# Nanobody mutations against a Gemmatimonadaceae Rieske protein

The target is the Rieske 2Fe-2S domain-containing protein from a Gemmatimonadaceae bacterium.

Target sequence: MTRAGNAYEVVARVNELATGTMQAVVLSTGEKVCLIRTAAGYCALADRCSHRDFPLSAGEVTSDGLIECSWHGAQFDPVTGVMLTGPGGDDVKTYDVRIEDNSIMIAPTSAPR

Starting nanobody, numbered sequentially along the chain: QVQLVESVGGLVQPGDSLRLSCAASGPTSSILVTAWFRQVPGKEREFVSHIYSNGKIKYADSVEGRFTISRDSAKRTVYLQMNTLAPEDTAAYYCAARLIGVINSNVRERAYSWGQGTLVTVSS

Modelled complex:
């Protein structure tokens, strides 16, 4: 399941996250992760907007399915973490999401895809 | 739904160049990102390169400096210029695209629409 010895951990249940919303979760490593639910599925990104520790989870999921940071208005692709619009800055780290039964599970992405 | 058609690949010698194309049809104005992946039989599919609608580009470390992705929006075509080919570049190459507003993160491969793939062989 994981590629480099990473293990998925449960961070939430499906019924705890409404479609079109985001939720901050904290992994056992202390990493802060923005868990995103859309009509098409789930994504997870590091819960920070670029070089500031402003939480990405405090932003919005746009009607186009992008993630908009409320601090600077930067927009990110939730699948790849790539910053598409905004003042410039680094892309955001992604995490792999798996649903088993009613549990939402997250692991760090272990290798480039 | 967008459809993608890769150009015919080929058999080349080490050090040669080859250009692949990926022609898109359907709702191409809604494409967020177009990417190239490759797969050696028996191995997992690996990322090669992508180009976003805003022009942002990335390459896998194994191909950076040798491969170049580009787009001709008028022709609705994305290209992969592959230079300095080596036997380890032998694979089936797949074009893939993802539309704005479509997120299927449970299985990332399902988030993309895929071409049929084209074989590139670099002789040893």
């Amino acid at each position: 399941m994981t590629r480099a010895g990473n293990a998925y951990e449960v961070v939430a249940r499906v019924n705890e996250l409404a479609t079109g919303t985001m939720q901050a979760v904290v992994l056992s490593t202390g990493e802060k992760v923005c868990l995103i639910r859309t009509a098409a599925g789930y994504c997870a990104l590091a819960d920070r907007c670029s070089h500031r520790d402003f939480p990405l989870s405090a932003g919005e999921v746009t009607s186009d399915g992008l993630i908009e940071c409320s601090w600077h208005g930067a927009q990110f692709d939730p699948v790849t973490g790539v910053m598409l619009t905004g003042p410039g800055g680094d892309d955001v780290k992604t995490y792999d999401v798996r649903i088993e039964d009613n549990s939402i599970m997250i692991a760090p992405t272990s290798a480039p895809r | 739904q967008v459809q993608l058609v890769e150009s015919v690949g080929g058999l080349v010698q080490p050090g040669d160049s080859l250009r692949l194309s990926c022609a898109a049809s359907g709702p191409t104005s809604s494409i967020l990102v177009t990417a190239w992946f490759r797969q050696v039989p028996g191995k997992e599919r690996e990322f090669v390169s992508h180009i976003y609608s805003n022009g942002k580009i990335k390459y896998a470390d194994s191909v950076e400096g040798r491969f170049t992705i580009s787009r001709d929006s008028a022709k609705r075509t994305v290209y992969l210029q592959m230079n300095t080919l080596a036997p380890e570049d032998t694979a089936a190459y797949y074009c893939a695209a993802r539309l704005i507003g479509v997120i299927n993160s449970n299985v990332r491969e399902r988030a993309y629409s895929w071409g049929q793939g084209t074989l590139v062989t670099v002789s040893s």

Nothing here rests on binding measurements; every structure and effect is predicted.

## p.Asn106Tyr

Applied to the starting design, p.Asn106Tyr is predicted to be binding-neutral. In CDR3, Asn106 only grazes target Gly41, Tyr42, Val97 and Ile99. The tyrosine rests against target Ile99, but binder Arg108 loses its hydrogen bond to the target Tyr95 backbone, perhaps cancelling the gain. The starting design remains the current lead.

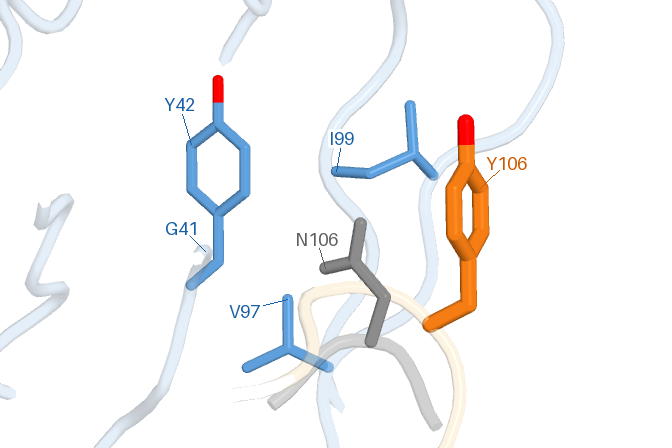
Close-up of p.Asn106Tyr, with the old side chain in gray, the new one in orange, and target Gly41, Tyr42, Val97 and Ile99 in blue. Dashes in these pictures mark polar contacts in a single prediction; the text goes by what most predictions agree on, which may be fewer bonds.

## p.Tyr52Asn + p.Ser105Leu

Flag on p.Tyr52Asn + p.Ser105Leu: a large predicted affinity loss. Tyr52 in CDR2 hydrogen-bonds to target Asp77 and Thr80 and packs against Asp77, Val82 and Leu84, while Ser105 in CDR3 merely brushes target Ala40, Gly41 and Tyr42. The variant has no reliable pose. Losing the ring is a plausible cause, but the mutations cannot be separated, and both are dropped.

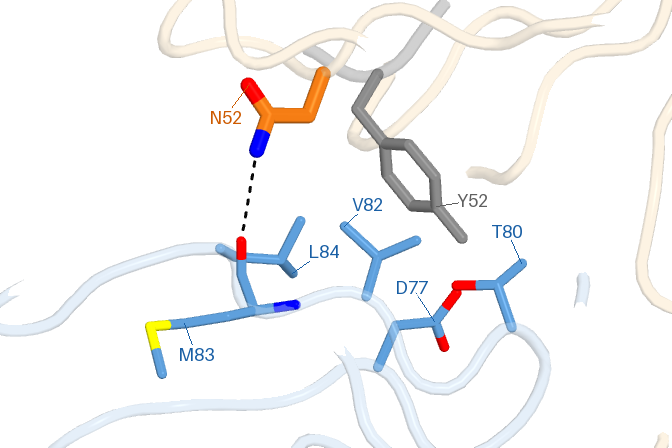
The p.Tyr52Asn site with target Asp77, Thr80, Val82, Met83 and Leu84.

## p.Tyr52Trp + p.Ile103Tyr

With p.Tyr52Trp + p.Ile103Tyr applied, predicted binding is roughly maintained. Trp52 keeps the hydrogen bond to target Asp77 and covers Thr80, Val82 and Leu84, much as tyrosine does. In CDR3, Ile103 lies against target Thr38, Gly65 and Pro78; Tyr103 hydrogen-bonds to Thr38 and exchanges Gly65 for Cys43 and Val79.

Binder Lys58 gains contact with target Val82, while binder Lys56 loses its salt bridge to Asp91. These trades seem to even out, and the current lead stays.

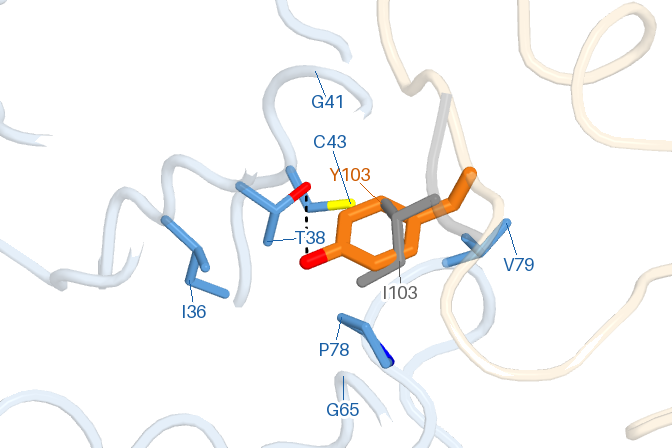
The p.Ile103Tyr site among target Thr38, Cys43, Gly65, Pro78, Val79 and neighbors.

## p.Ser105Arg

The modelled grip of the p.Ser105Arg variant loosens. Serine's light touch near target Ala40 gives way to an arginine with no lasting partner, and the pose shifts. Binder Leu32 picks up target Leu84, but binder Ile103 leaves Thr38 and Gly65, and binder Arg108 loses its bond to the Tyr95 backbone. The long side chain may be hard to accommodate here, and it is not kept.

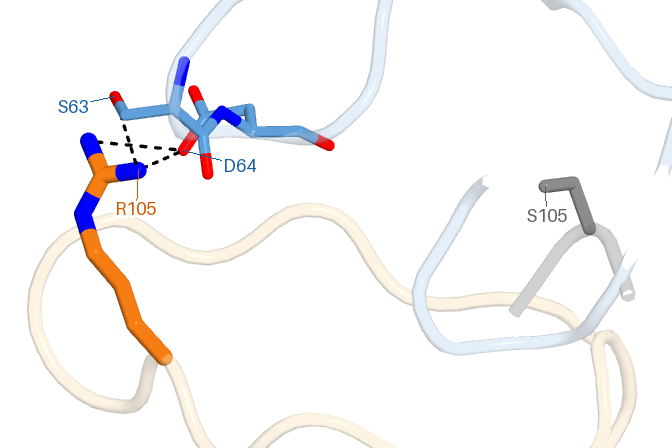
The p.Ser105Arg site with target Ser63 and Asp64, the old binder overlaid on the new pose.

## p.Tyr52Gly

Our model estimates that p.Tyr52Gly diminishes binding. Glycine has no side chain to replace the hydrogen bonds to target Asp77 and Thr80 or the packing on Val82 and Leu84, and no dependable pose emerges. This version of the nanobody appears to lean on that ring, so Tyr52 stays.

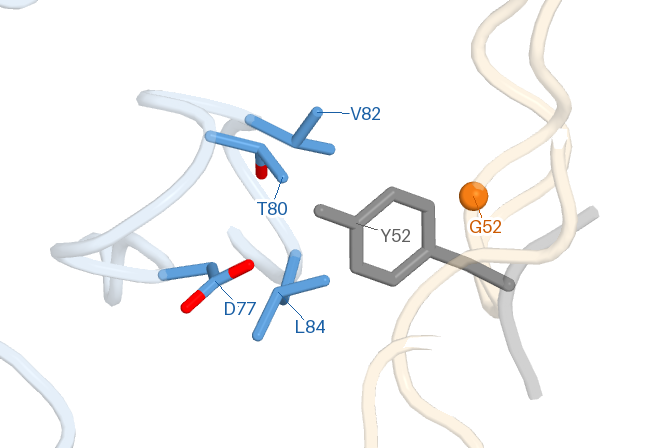
The p.Tyr52Gly site facing target Asp77, Thr80, Val82 and Leu84.

## p.Val102Phe + p.Arg108Pro

Predicted affinity following p.Val102Phe + p.Arg108Pro turns out higher. In CDR3, Val102 has no consistent contact, whereas Phe102 reaches target Val61 and Gly65, on strands. Pro108 gives up arginine's salt bridge to target Asp96 and its bond to the Tyr95 backbone, yet still touches Arg113. Binder framework residue Phe47 also meets target Pro112.

New nonpolar packing and a stiffer loop could both help, though neither mutation is isolated. The pair becomes the current lead.

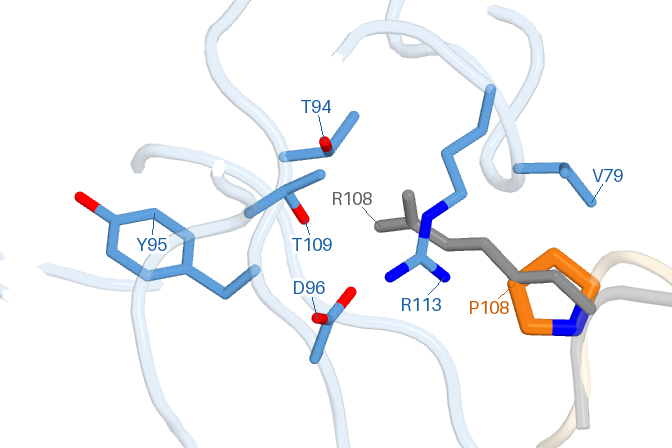
The p.Arg108Pro site with target Tyr95, Asp96, Arg113 and nearby residues.

## p.Ile100Arg + p.Ile103His

Applied to the current lead, p.Ile100Arg + p.Ile103His is predicted to leave binding about level. Ile100 in CDR3 packs against target Asp64, which arginine only skims despite its opposite charge. Ile103, here packed on target Thr38 and Val79 with a backbone hydrogen bond to Thr38, becomes a histidine that just grazes Ala40.

Binder Asn104 takes over the contact with target Val79, while binder Asn106 loses a bond to the Tyr42 backbone. The contacts do not readily explain the tie, and the pair is not adopted.

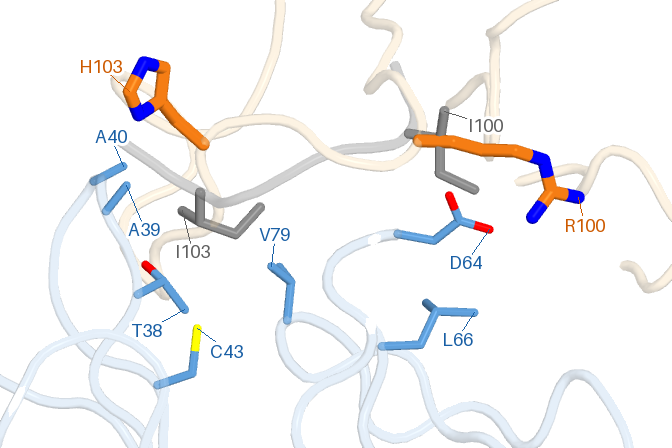
The p.Ile100Arg and p.Ile103His sites with target residues including Thr38, Ala40, Asp64 and Val79.

## p.Asn104Lys + p.Pro108Ala

Flag on p.Asn104Lys + p.Pro108Ala: a predicted affinity loss. Binder position 104 brushes target Ala40 either way, and Ala108 touches target Arg113 just as proline does, so the contacts offer no explanation. Losing proline's backbone restraint or adding a charge might matter. The current lead stands.

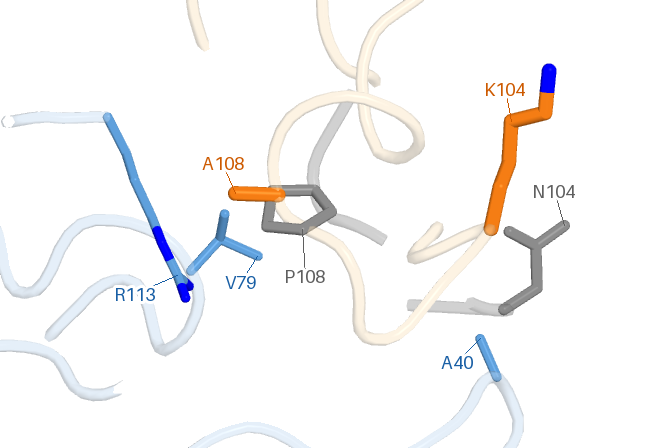
The p.Asn104Lys and p.Pro108Ala sites with target Ala40, Val79 and Arg113.

## p.Tyr112Phe

With p.Tyr112Phe applied, binding is expected to be greatly reduced. Tyr112 in CDR3 makes only glancing contact with target Thr80 and Arg113, and phenylalanine holds none consistently. The pose moves, and binder Asn106 loses its bond to the target Tyr42 backbone. Since only a hydroxyl is removed, that group may help position the loop. Tyr112 is retained.

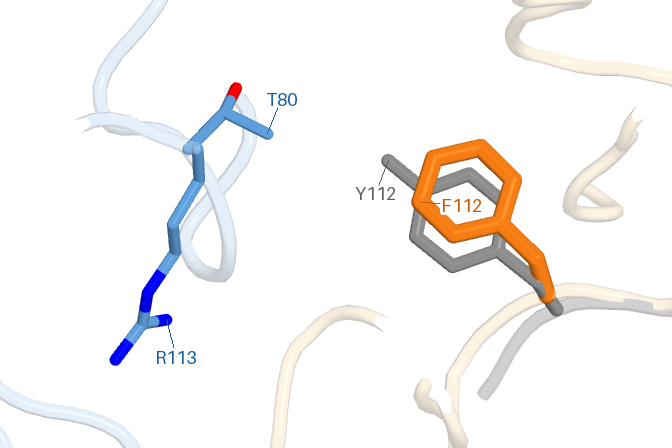
The p.Tyr112Phe site beside target Thr80 and Arg113.

## p.His50Ile

The predicted grip of the p.His50Ile variant loosens sharply. His50 in CDR2 hardly meets target Val82 and Arg113, yet isoleucine leaves no credible pose. Such light contacts cannot account for the loss; the branched, nonpolar replacement may disturb the binder's own packing. His50 stays.

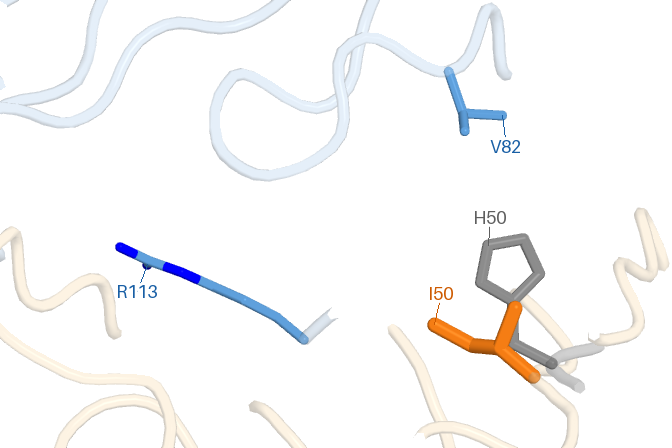
The p.His50Ile site near target Val82 and Arg113.

## p.Asn106Gly

Our model estimates that p.Asn106Gly weakens binding. In the current lead, Asn106 lies against target Gly41 and hydrogen-bonds to the Tyr42 backbone, where a strand begins. Glycine loses both interactions and only skims target Tyr42 and Val97. This patch probably needs a side chain to engage it, and the mutation is dropped.

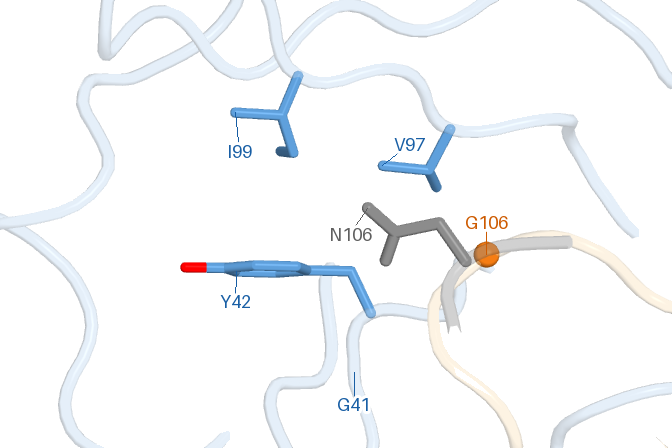
The p.Asn106Gly site with target Gly41, Tyr42, Val97 and Ile99.

## p.Tyr52Leu

Computed affinity following p.Tyr52Leu turns out much lower, with no trustworthy pose. Leucine could in principle suit target Val82 and Leu84, but it cannot reproduce tyrosine's hydrogen bonds to Asp77 and Thr80. Hydrophobic bulk alone seems a poor substitute beside this partly polar surface. The current lead is unchanged.

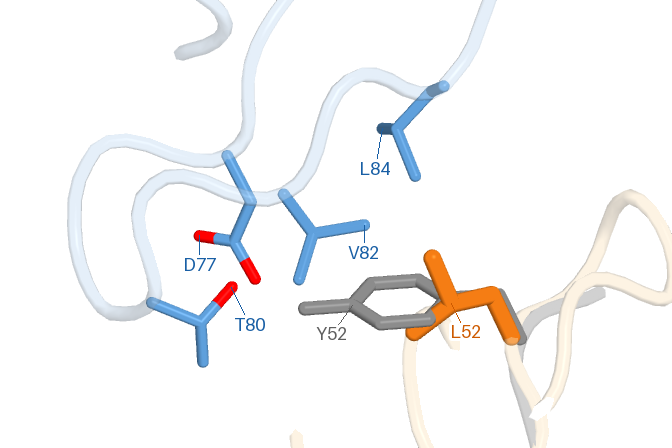
The p.Tyr52Leu variant overlaid on the earlier pose, with target Asp77, Thr80, Val82 and Leu84.

## p.Tyr52His + p.Lys56Leu

Applied to the current lead, p.Tyr52His + p.Lys56Leu strongly disfavors predicted binding. Histidine has less reach toward target Asp77 and Thr80 than tyrosine. Lys56, also in CDR2, packs on target Val82, hydrogen-bonds to the Met83 backbone and forms a salt bridge with Asp91; leucine has no amine for those polar roles. No convincing pose remains. Either mutation could be responsible, and neither is kept.

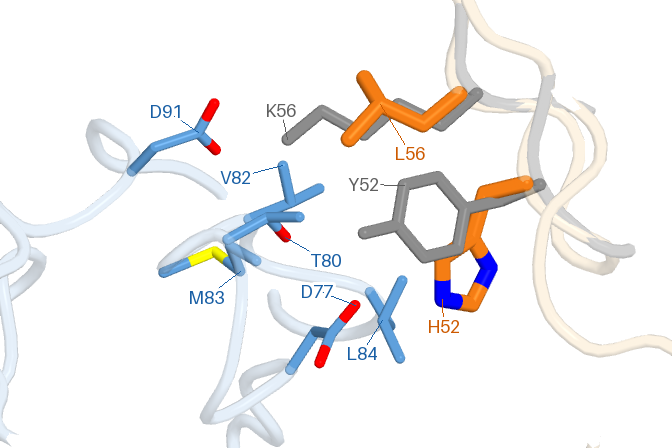
The p.Tyr52His + p.Lys56Leu variant overlaid on the earlier pose, with target Asp77, Thr80, Val82, Met83, Leu84 and Asp91.

## p.Asn106Tyr with Phe102 and Pro108 present

Flag on p.Asn106Tyr: a predicted affinity gain. Asparagine's bond to the target Tyr42 backbone is replaced by one to Thr38, and packing expands from Gly41 alone to include Ala40, Tyr42, Cys43 and Pro78.

The same mutation is neutral in the starting design, where the ring sits by target Ile99. The intervening p.Val102Phe + p.Arg108Pro pair presumably lets CDR3 present it to a more accommodating surface. This candidate becomes the current lead.

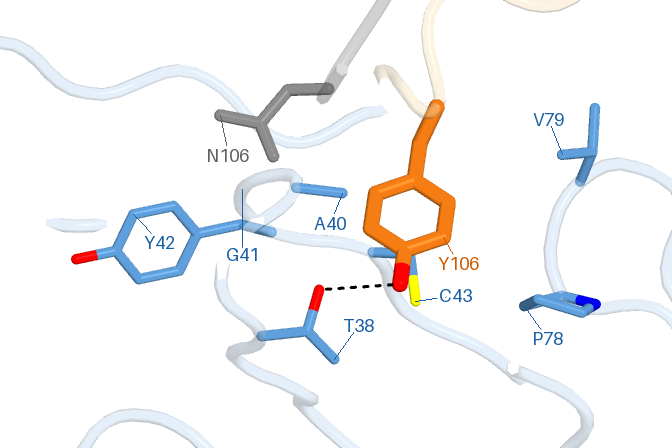
The p.Asn106Tyr site with target Thr38, Ala40, Gly41, Tyr42, Cys43, Pro78 and Val79, the old binder overlaid on the new pose.

## p.Ile100Leu

With p.Ile100Leu applied, binding is presumably maintained, as the prediction is about the same. Both isomers pack against target Asp64 and Leu66, suggesting that the position of the branch matters little here. The current lead keeps Ile100.

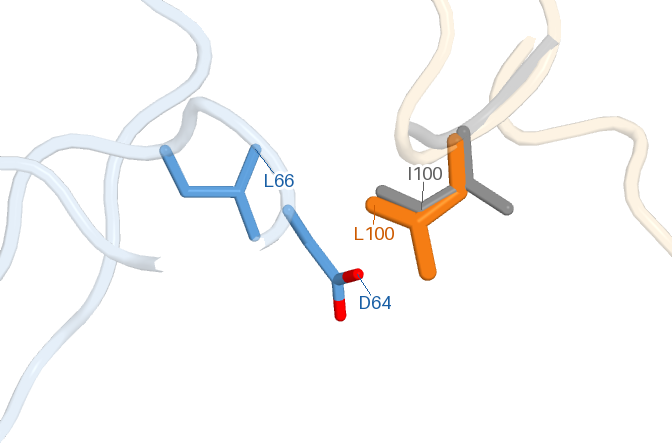
The p.Ile100Leu site against target Asp64 and Leu66.

## p.Tyr52Ser + p.Ile103Pro + p.Asn104Pro + p.Val107Gly

The modelled grip of the p.Tyr52Ser + p.Ile103Pro + p.Asn104Pro + p.Val107Gly variant tightens. Ser52 loses the hydrogen bonds to target Asp77 and Thr80 and only brushes Val82 and Leu84. However, binder Val33 now packs on target Thr80, and binder Asn54 gains Leu84 packing and a bond to the Met83 backbone.

Position 103 moves from target Gly65 and Pro78 to Ala40. Position 104 still just grazes Ala40, and 107 still has no stable contact. Binder Ile100 loses target Leu66, and binder Tyr106 loses Pro78.

The prolines and glycine may reshape CDR3 while other residues cover for the missing ring, but no single mutation can take the credit. All four enter the current lead.

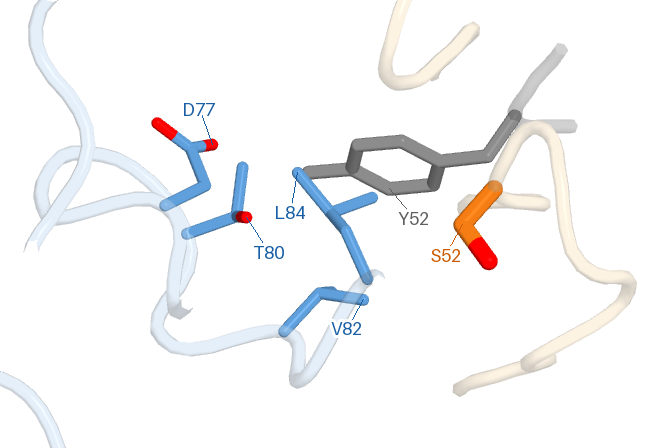
The p.Tyr52Ser site with target Asp77, Thr80, Val82 and Leu84.

## The resulting nanobody

The best design overall carries p.Tyr52Ser + p.Val102Phe + p.Ile103Pro + p.Asn104Pro + p.Asn106Tyr + p.Val107Gly + p.Arg108Pro. It is predicted to bind far better than the starting design, with a confidently modelled interface.

Final sequence: QVQLVESVGGLVQPGDSLRLSCAASGPTSSILVTAWFRQVPGKEREFVSHISSNGKIKYADSVEGRFTISRDSAKRTVYLQMNTLAPEDTAAYYCAARLIGFPPSYGPERAYSWGQGTLVTVSS

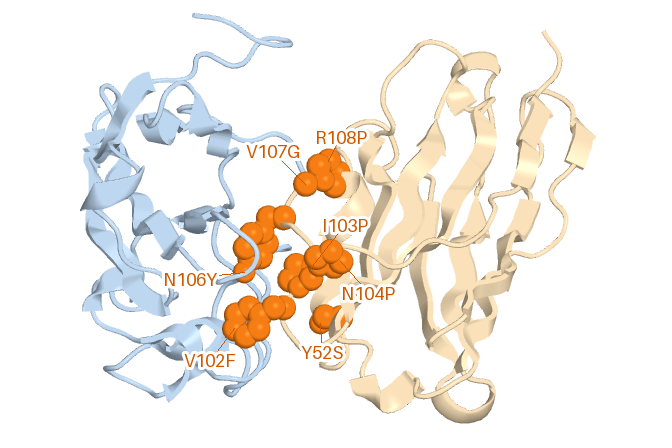
The whole final complex, with the target in pale blue, the binder in pale orange and the mutated side chains as orange spheres.

## What this target wants from a binder

The predictions favor aromatic side chains in CDR3: Phe102 over target Thr38, Val61 and Gly65, and Tyr106 across Ala40 to Cys43 and Val79, with a hydrogen bond to Thr38. They come with prolines at binder positions 103, 104 and 108 and glycine at 107, which are supported only in combinations. At binder position 100, isoleucine or leucine serves, next to the backbone bond from Gly101 to target Asp64.

The modelled interface also keeps positive charges, with binder Arg98 on target Asp77 and binder Lys56 on Asp91. Binder Asn54 and Lys56 donate hydrogen bonds to the target backbone around Met83. Binder Leu32, Val33, Phe37 and Phe47 add nonpolar packing on target Leu84, Thr80, Arg113 and Pro112, respectively.

Binder position 52 depends on context. With the earlier CDR3 loops, only tyrosine, or tryptophan in a paired change, holds up; serine succeeds alongside the remodelled loop. The predictions argue against glycine or leucine there as lone changes, arginine at 105 and glycine at 106. They also favor keeping binder His50 and Tyr112, which appear to matter far more than their target contacts suggest.